The target is a DUF3368 domain-containing protein from Acidobacteriota.

Target sequence: MKEAVVADSTCLIALERLGHLDILPALFEPIYAPREVAREFGLPLPWLHVVDLADPERVLFLSASVDAGEAEAIVLARELGLKIILDDLRARRLARRFELDVIGTLGILVRAKKQGILAHLGPLLAELEASGFHMTRELKEEALRQASE

Starting nanobody binder, numbered sequentially along its chain: EVQLVESGGGLVQAGDSLRLSCTASGRTSDINRVAWFRQAPGKEREFVSVIFWRVRVTDYADSVRGRFSISADSAKNTVYLQMNSLKPEDTAVYYCAVHTRPRSGNIYYPEDYDHWGQGTQVTVSS

The predicted pose of the binder on its target:
Amino acid sequence: MKEAVVADSTCLIALERLGHLDILPALFEPIYAPREVAREFGLPLPWLHVVDLADPERVLFLSASVDAGEAEAIVLARELGLKIILDDLRARRLARRFELDVIGTLGILVRAKKQGILAHLGPLLAELEASGFHMTRELKEEALRQASE
Amino acid sequence: EVQLVESGGGLVQAGDSLRLSCTASGRTSDINRVAWFRQAPGKEREFVSVIFWRVRVTDYADSVRGRFSISADSAKNTVYLQMNSLKPEDTAVYYCAVHTRPRSGNIYYPEDYDHWGQGTQVTVSS
């Protein structure tokens, strides 16, 4: 049973750089994104459903706190009543104030490992750090613990 | 509370069309999405179609894609299922259901939906 989700560009970019973009459709169905996220990512994906916001003016209220793509993703996830993929701490805190369920890129990789989609998490975390994806030592250790590594 | 009333079912011949309606009342502002499910005799409820209430995004089961169309009239708090090119296999009780909970994403499954109508019978004769 795959759950629906709203995607953020950070996760799309990170997984593309790792060569593991296919993890997302293996874990989630359908996957929605607002136009700003699709624009930031820049490549069409057959499984990524681009959706217009019903209340785009709400984006302006959020844009002082988070990036444009994050603001659109949060508004869309609230409108759809769905889980949202976010990595930035400010964006994650804002989404939680709107009572959204949040998952990050590391959580997705852990879930993929637990489901047998990924064989090893450790090497991917190293690649992710090398590419400039920020993770604390505590977050990295917790991800490896949850993946039994 | 949300209450749902379905209408529009009936007996038709293969190839005919029917339009089902689902009218919501009560606390309708909490609705995130509305789905149609159906249950044939001796089978479990199966997903037919969904519409997200605010953004009007839709999806369909493969068995009905291209034949059925879901739409909404927000002013009337009503969702419609236009069923074209009906087949005997479409014979079932059709239920509308709504999702008002903020944290479930199992949109194709009955467990995702917290309020249900009583159902309307659709019978398609060959």

All structures and binding effects here are computed predictions, not measurements.

## Step 1: F52E and R54Y

With F52E and R54Y, both in CDR2, the binder's predicted affinity falls sharply from that of the starting sequence, our first working design. The binder's Phe52 originally rests against the target's Tyr32, Leu80 and Leu82, while its Arg54 sits near the like-charged target Arg58. The variant finds no dependable binding position. Putting a charged glutamate on a hydrophobic patch is a likely cause, but this step cannot separate the substitutions.

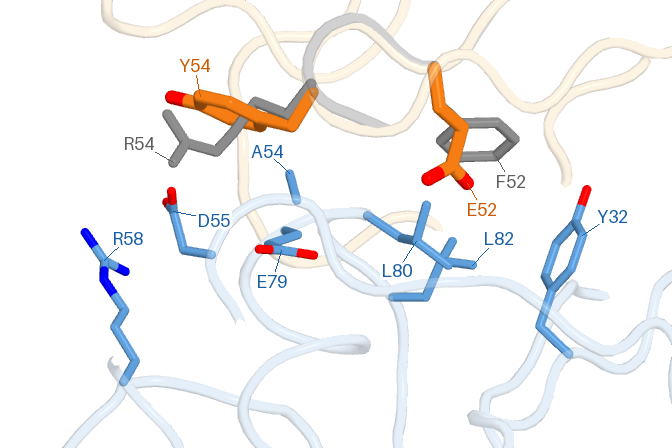
F52E and R54Y, overlaid on the earlier design's pose near target Tyr32, Arg58, Leu80 and Leu82, with old side chains in gray, new ones in orange and target residues in blue. The close-ups each come from a single predicted structure, whose polar contacts are dashed; the text follows the consensus of the predictions, so the two can differ.

## Step 2: G105R

G105R versus the working design: much weaker predicted binding. Gly105, in the binder's CDR3, only grazes the target's Glu3 and Ala4, and with arginine there the complex cannot be modelled reliably. The target's nearby Lys83 might repel the new charge, but acidic residues are close too, so the cause is unclear.

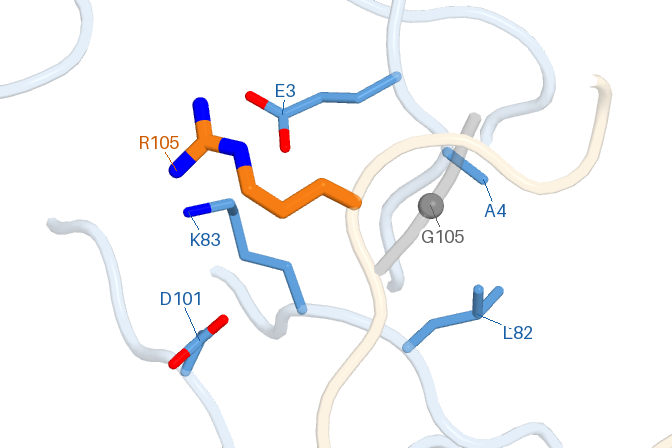
G105R beside target Glu3, Ala4, Lys83 and Asp101.

## Step 3: F52I

In simulations of the complex, the F52I variant is predicted to bind far less favorably than the working design. The phenylalanine's packing against target Tyr32, Leu80 and Leu82 gives way to an uncertain placement of the binder. Isoleucine is also hydrophobic, so greasiness alone appears insufficient. This patch probably needs the reach and flat face of the aromatic ring.

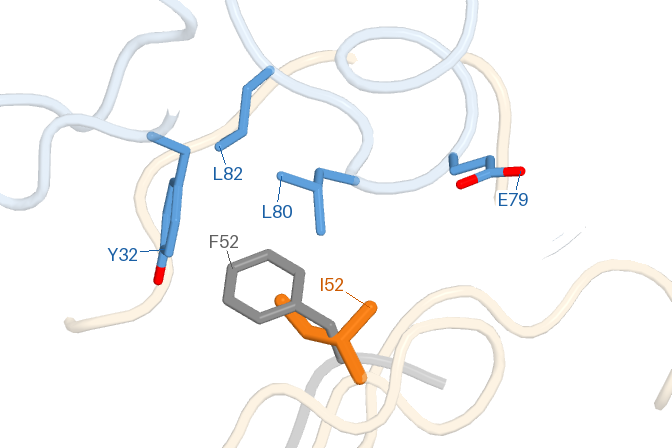
F52I with target Tyr32, Leu80 and Leu82.

## Step 4: P102I and Y108D

Next comes the CDR3 pair P102I and Y108D, whose predicted binding is far weaker than that of the working design. The binder's Pro102 only brushes target Gly81, Leu82 and Glu99, whereas its Tyr108 lies against Glu29 and Pro30. No convincing complex emerges for the variant. Aspartate removes a ring and brings negative charge toward Glu29, and losing proline may loosen the loop. Either could be responsible.

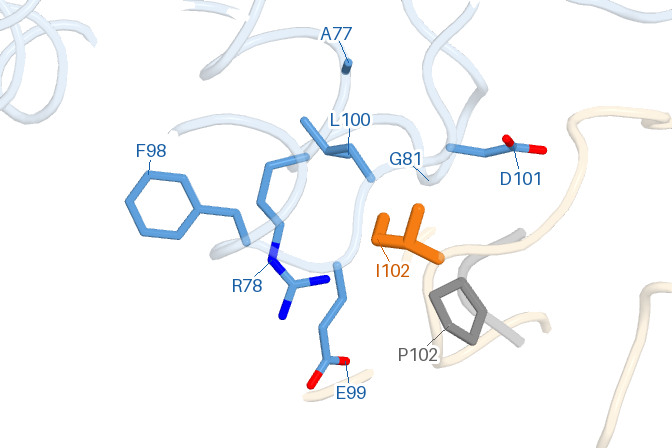
P102I near target Gly81, Glu99 and Asp101.

## Step 5: R33K

Predicted affinity after R33K stands far below that of the working design. Arg33, in the binder's CDR1, hydrogen-bonds to the backbone of target Leu80, and the lysine variant has no well-defined pose. Since the positive charge is preserved, the result suggests that arginine's length and its flat, hydrogen-bonding guanidinium group matter here.

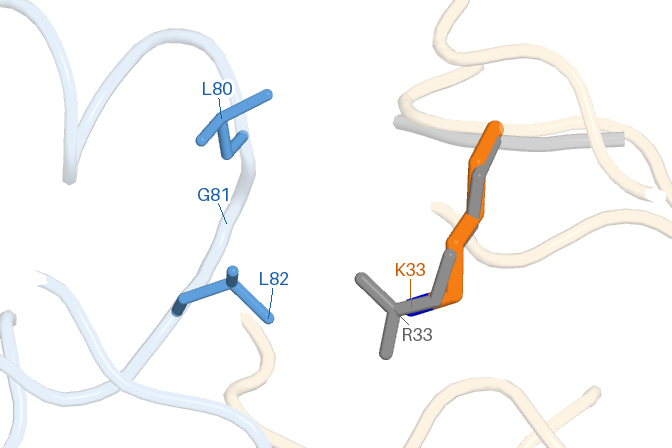
R33K next to target Leu80, Gly81 and Leu82.

## Step 6: R54K

Think of R54K as an upgrade to predicted binding. The binder's Arg54 sits close to the target's Arg58, pairing like charges, while the lysine instead makes light contact with target Ala54 and Glu79. Lysine is still positive, so the gain plausibly comes from moving the charge away from Arg58 and toward an acidic residue. R54K joins the working design.

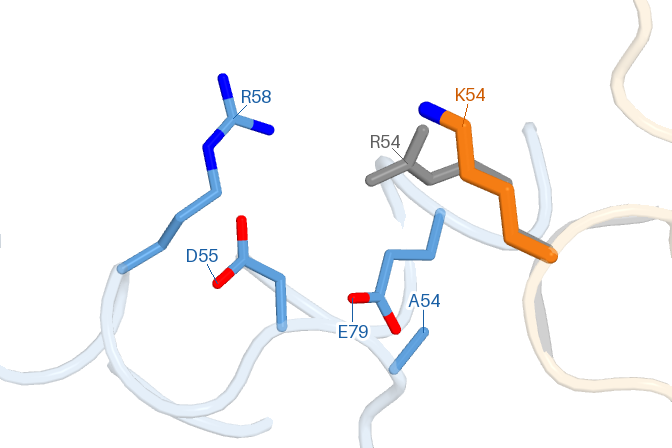
R54K among target Ala54, Arg58 and Glu79.

## Step 7: R33T and V57L

With R33T and V57L, computed affinity drops steeply. In the working design, the binder's Arg33 hydrogen-bonds to the backbone of target Leu80 and Gly81, and its CDR2 residue Val57 sits on the strand residues Tyr32 and Val51. The variant cannot be placed with confidence. Threonine is probably too short to replace arginine, which would agree with step 5, so we learn little about leucine at position 57.

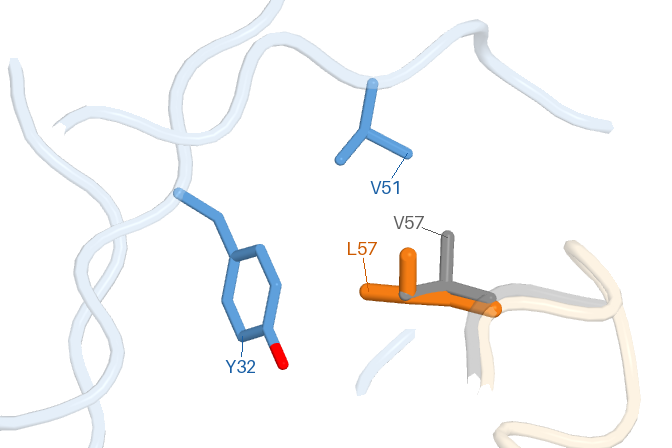
V57L facing target Tyr32 and Val51.

## Step 8: S104G and Y109S

S104G with Y109S versus the working design: stronger predicted binding. The binder's Ser104 touches target Leu82 and Lys83 and hydrogen-bonds to Asp101. Glycine trades those contacts for a backbone-to-backbone hydrogen bond with Lys83. Meanwhile, the binder's Tyr109 lies against target Met1, and the serine replacing it makes no lasting contact.

The interface shifts elsewhere too. The binder's Asn32 settles on target Leu80, its Arg103 hydrogen-bonds to the backbone of Glu99, and its Ile107 reaches Ala4, while its Asn106 lets go of Met1 and Lys2. Glycine's flexibility may help CDR3 reseat itself, though neither substitution can be credited alone. Both are carried forward.

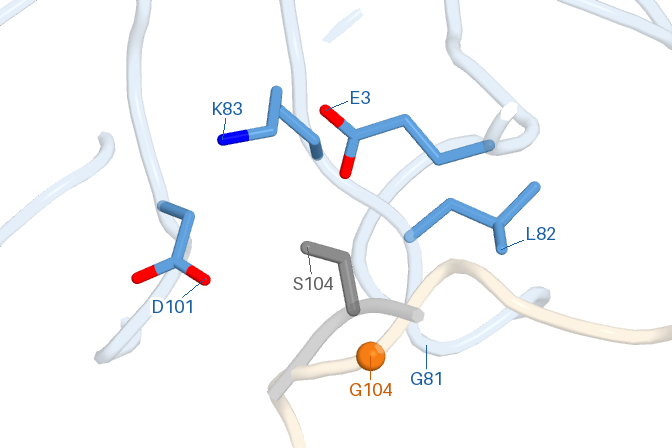
S104G alongside target Leu82, Lys83 and Asp101.

## Step 9: R103Y

In simulations, the R103Y variant is predicted to bind about as favorably as the working design. The binder's Arg103 packs against target Asp101, forms a salt bridge with it and hydrogen-bonds to the backbone of Glu99. Tyrosine merely skims these residues and Gly81. The arginine's interactions apparently add little overall, perhaps because water competes well for them. The working design keeps Arg103.

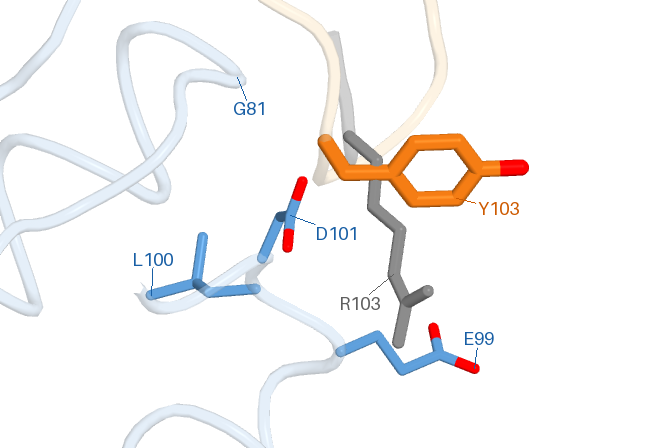
R103Y near target Gly81, Glu99 and Asp101.

## Step 10: I107T

For the I107T variant, modelled binding is much weaker than that of the working design. Ile107, in the binder's CDR3, nestles against target Ala4 and Pro30, and with threonine no reliable pose is found. Threonine keeps the branched shape but is smaller and carries a hydroxyl, which likely suits these nonpolar neighbors poorly.

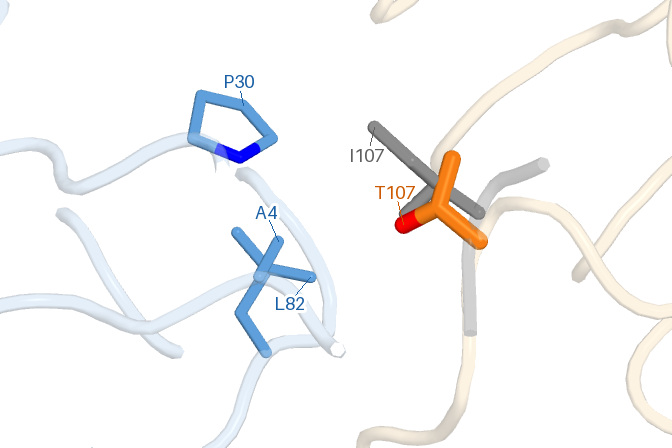
I107T with target Ala4, Pro30 and Leu82.

## Step 11: V55G and T58S

Computed affinity after V55G and T58S stands far below that of the working design. The binder's Val55 fits among target Val51, Ala54, Glu79 and Leu80, while glycine retains only a faint contact with Ala54. Binder position 58 has no persistent target contact as either threonine or serine.

Over in CDR3, Arg103 and Gly104 lose their hydrogen bonds to the backbone of target Glu99 and Lys83. The missing valine side chain is the likelier cause, although T58S is not tested separately.

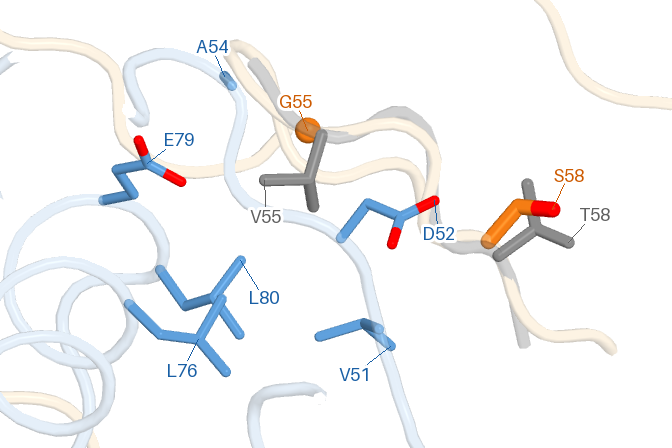
V55G and T58S, with target Val51, Ala54, Glu79 and Leu80.

## Step 12: D59N

Think of D59N as a neutral substitution for predicted binding. Asp59, in the binder's CDR2, just grazes target Pro30, and asparagine lightly touches Glu29, Pro30 and Tyr32. The binder's Tyr108 also gains a hydrogen bond to Glu29. Removing a negative charge near a glutamate might be expected to help, but this position seems too peripheral for that to register. Asp59 stays.

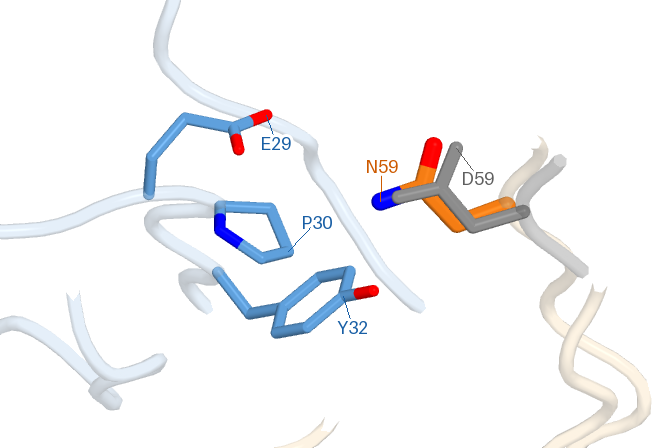
D59N near target Glu29, Pro30 and Tyr32.

## Step 13: R33F

With R33F, predicted affinity falls a long way. The binder's Arg33 donates hydrogen bonds to the backbone of target Leu80 and Gly81, which a phenyl ring cannot do, and the variant's position on the target becomes uncertain. Together with the lysine and threonine results, this suggests that neither bulk nor charge alone can stand in for arginine.

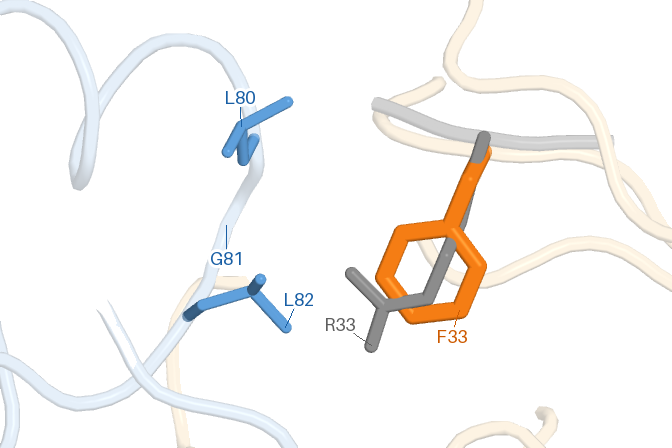
R33F beside target Leu80, Gly81 and Leu82.

## Step 14: G105Y

G105Y versus the working design: stronger in the prediction. The binder's Gly105 makes a backbone-to-backbone hydrogen bond with target Ala4. Tyrosine keeps it, packs against Glu3, Leu82, Lys83 and Asp101, and adds a hydrogen bond to Asp101. An uncharged ring with a polar tip seems well matched to this mix of hydrophobic and charged residues. Size alone is therefore unlikely to explain step 2, although that arginine was tried before CDR3 changed.

The gain comes even though the binder's Arg33 loses its hydrogen bonds to target Leu80 and Gly81, and its Val55 slips off Ala54. G105Y enters the working design.

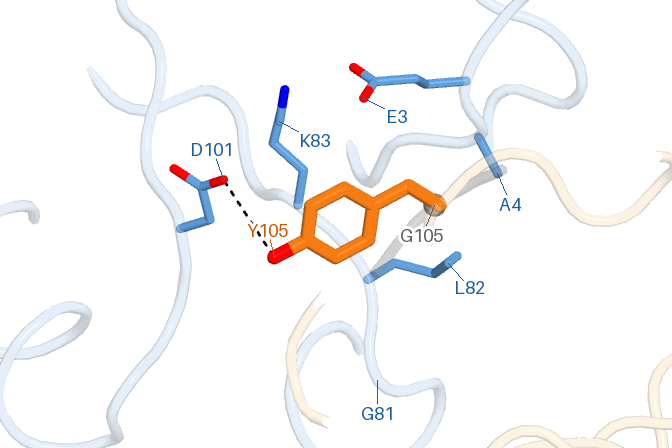
G105Y among target Glu3, Ala4, Leu82, Lys83 and Asp101.

## Step 15: D59P and Y108F

In simulations, the variant with D59P and Y108F is predicted to bind less favorably than the working design. The binder's Asp59 has no steady contact at this point, and proline only brushes target Tyr32. At binder position 108, phenylalanine rests on target Glu29 and Pro30 just as tyrosine does.

The losses appear elsewhere: the binder's Asn32 leaves target Leu80 and Gly81, and its Phe52 leaves Tyr32. Proline may distort the CDR2 backbone, but a role for the missing tyrosine hydroxyl cannot be excluded.

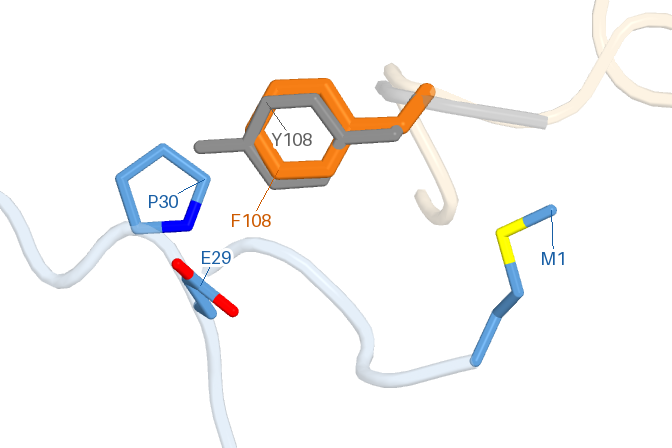
Y108F with target Met1, Glu29 and Pro30.

## Step 16: V55F and I107Y

Here the variant carries V55F and I107Y, and its predicted binding is far weaker than that of the working design. The binder's Val55 packs against target Val51, Glu79 and Leu80, and its Ile107 against Pro30. With aromatic rings at both positions, no trustworthy pose emerges. Crowding is plausible at either site, and this step cannot say which.

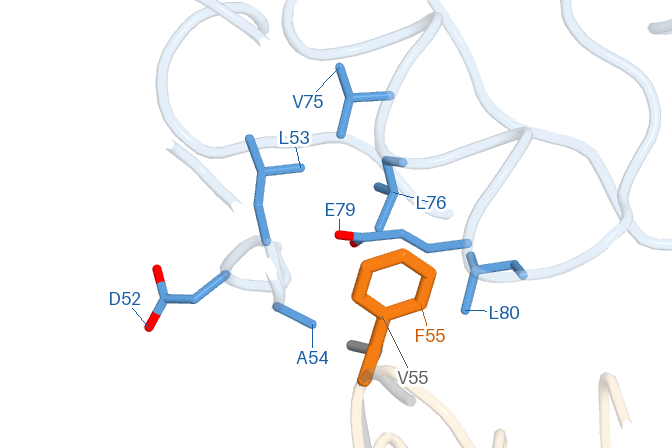
V55F, overlaid on the earlier design's pose, near target Ala54, Leu76, Glu79 and Leu80.

## Step 17: V55F

Predicted affinity after V55F alone stands far below that of the working design. Like valine, the phenylalanine contacts target Glu79 and Leu80, but it exchanges Val51 for Ala54, and the binder's Phe52 loses its contact with target Leu82. The larger ring probably nudges CDR2 out of its fit. This substitution could account for the previous result, leaving the effect of I107Y unknown.

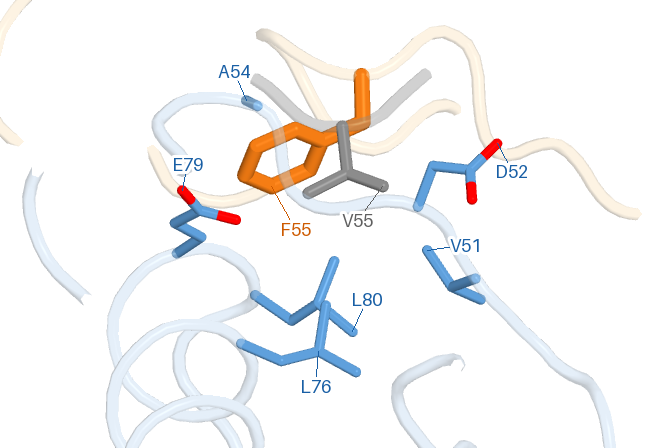
V55F among target Val51, Ala54, Glu79 and Leu80.

## Step 18: R103S

Think of R103S as neutral for computed binding. The binder's Arg103 forms a salt bridge with target Asp101, whereas serine holds no stable contact with the target. As with tyrosine in step 9, giving up the salt bridge makes little difference, so it appears dispensable. The working design is unchanged.

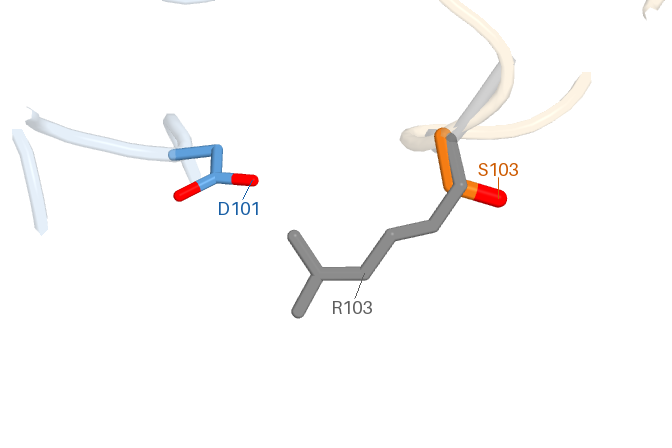
R103S opposite target Asp101.

## What this target wants

The best design overall is the one from step 14, carrying R54K, S104G, G105Y and Y109S. It is predicted to bind far better than the starting nanobody, with a confidently modelled interface.

Final sequence: EVQLVESGGGLVQAGDSLRLSCTASGRTSDINRVAWFRQAPGKEREFVSVIFWKVRVTDYADSVRGRFSISADSAKNTVYLQMNSLKPEDTAVYYCAVHTRPRGYNIYSPEDYDHWGQGTQVTVSS

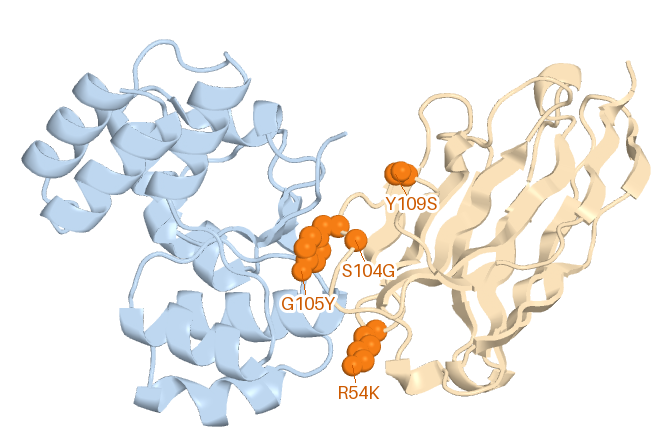
The whole final complex, with the target in pale blue, the binder in pale orange and side chains that differ from the start as orange spheres.

The predictions favor closely fitted hydrophobic side chains in CDR2. Binder position 52 wants phenylalanine against target Tyr32, Leu80 and Leu82, and position 55 wants a compact valine between Val51 and the helix bearing Glu79 and Leu80. The binder's Val57 adds contact with Tyr32, and lysine is preferred to arginine at position 54, near target Arg58. In CDR1, Asn32 rests on target Leu80 and Gly81. Arg33 is worth keeping because every variant replacing it fares badly, though all were tried before its hydrogen bonds disappeared.

In CDR3, the predictions favor tyrosine at 105, where it combines packing with hydrogen bonds to target Ala4 and Asp101, along with Gly104 and Ser109 as a pair. The binder's Ile107 and Tyr108 cover the target loop around Pro30, and its Asn106 is back against Met1. Position 103 tolerates tyrosine or serine, and position 59 tolerates asparagine.

The substitutions to avoid, going by these predictions, are isoleucine at 52, phenylalanine at 55, arginine at 105 and threonine at 107. Glutamate at 52, glycine at 55, proline at 59 and aspartate at 108 are also suspect, though each is seen only alongside another change.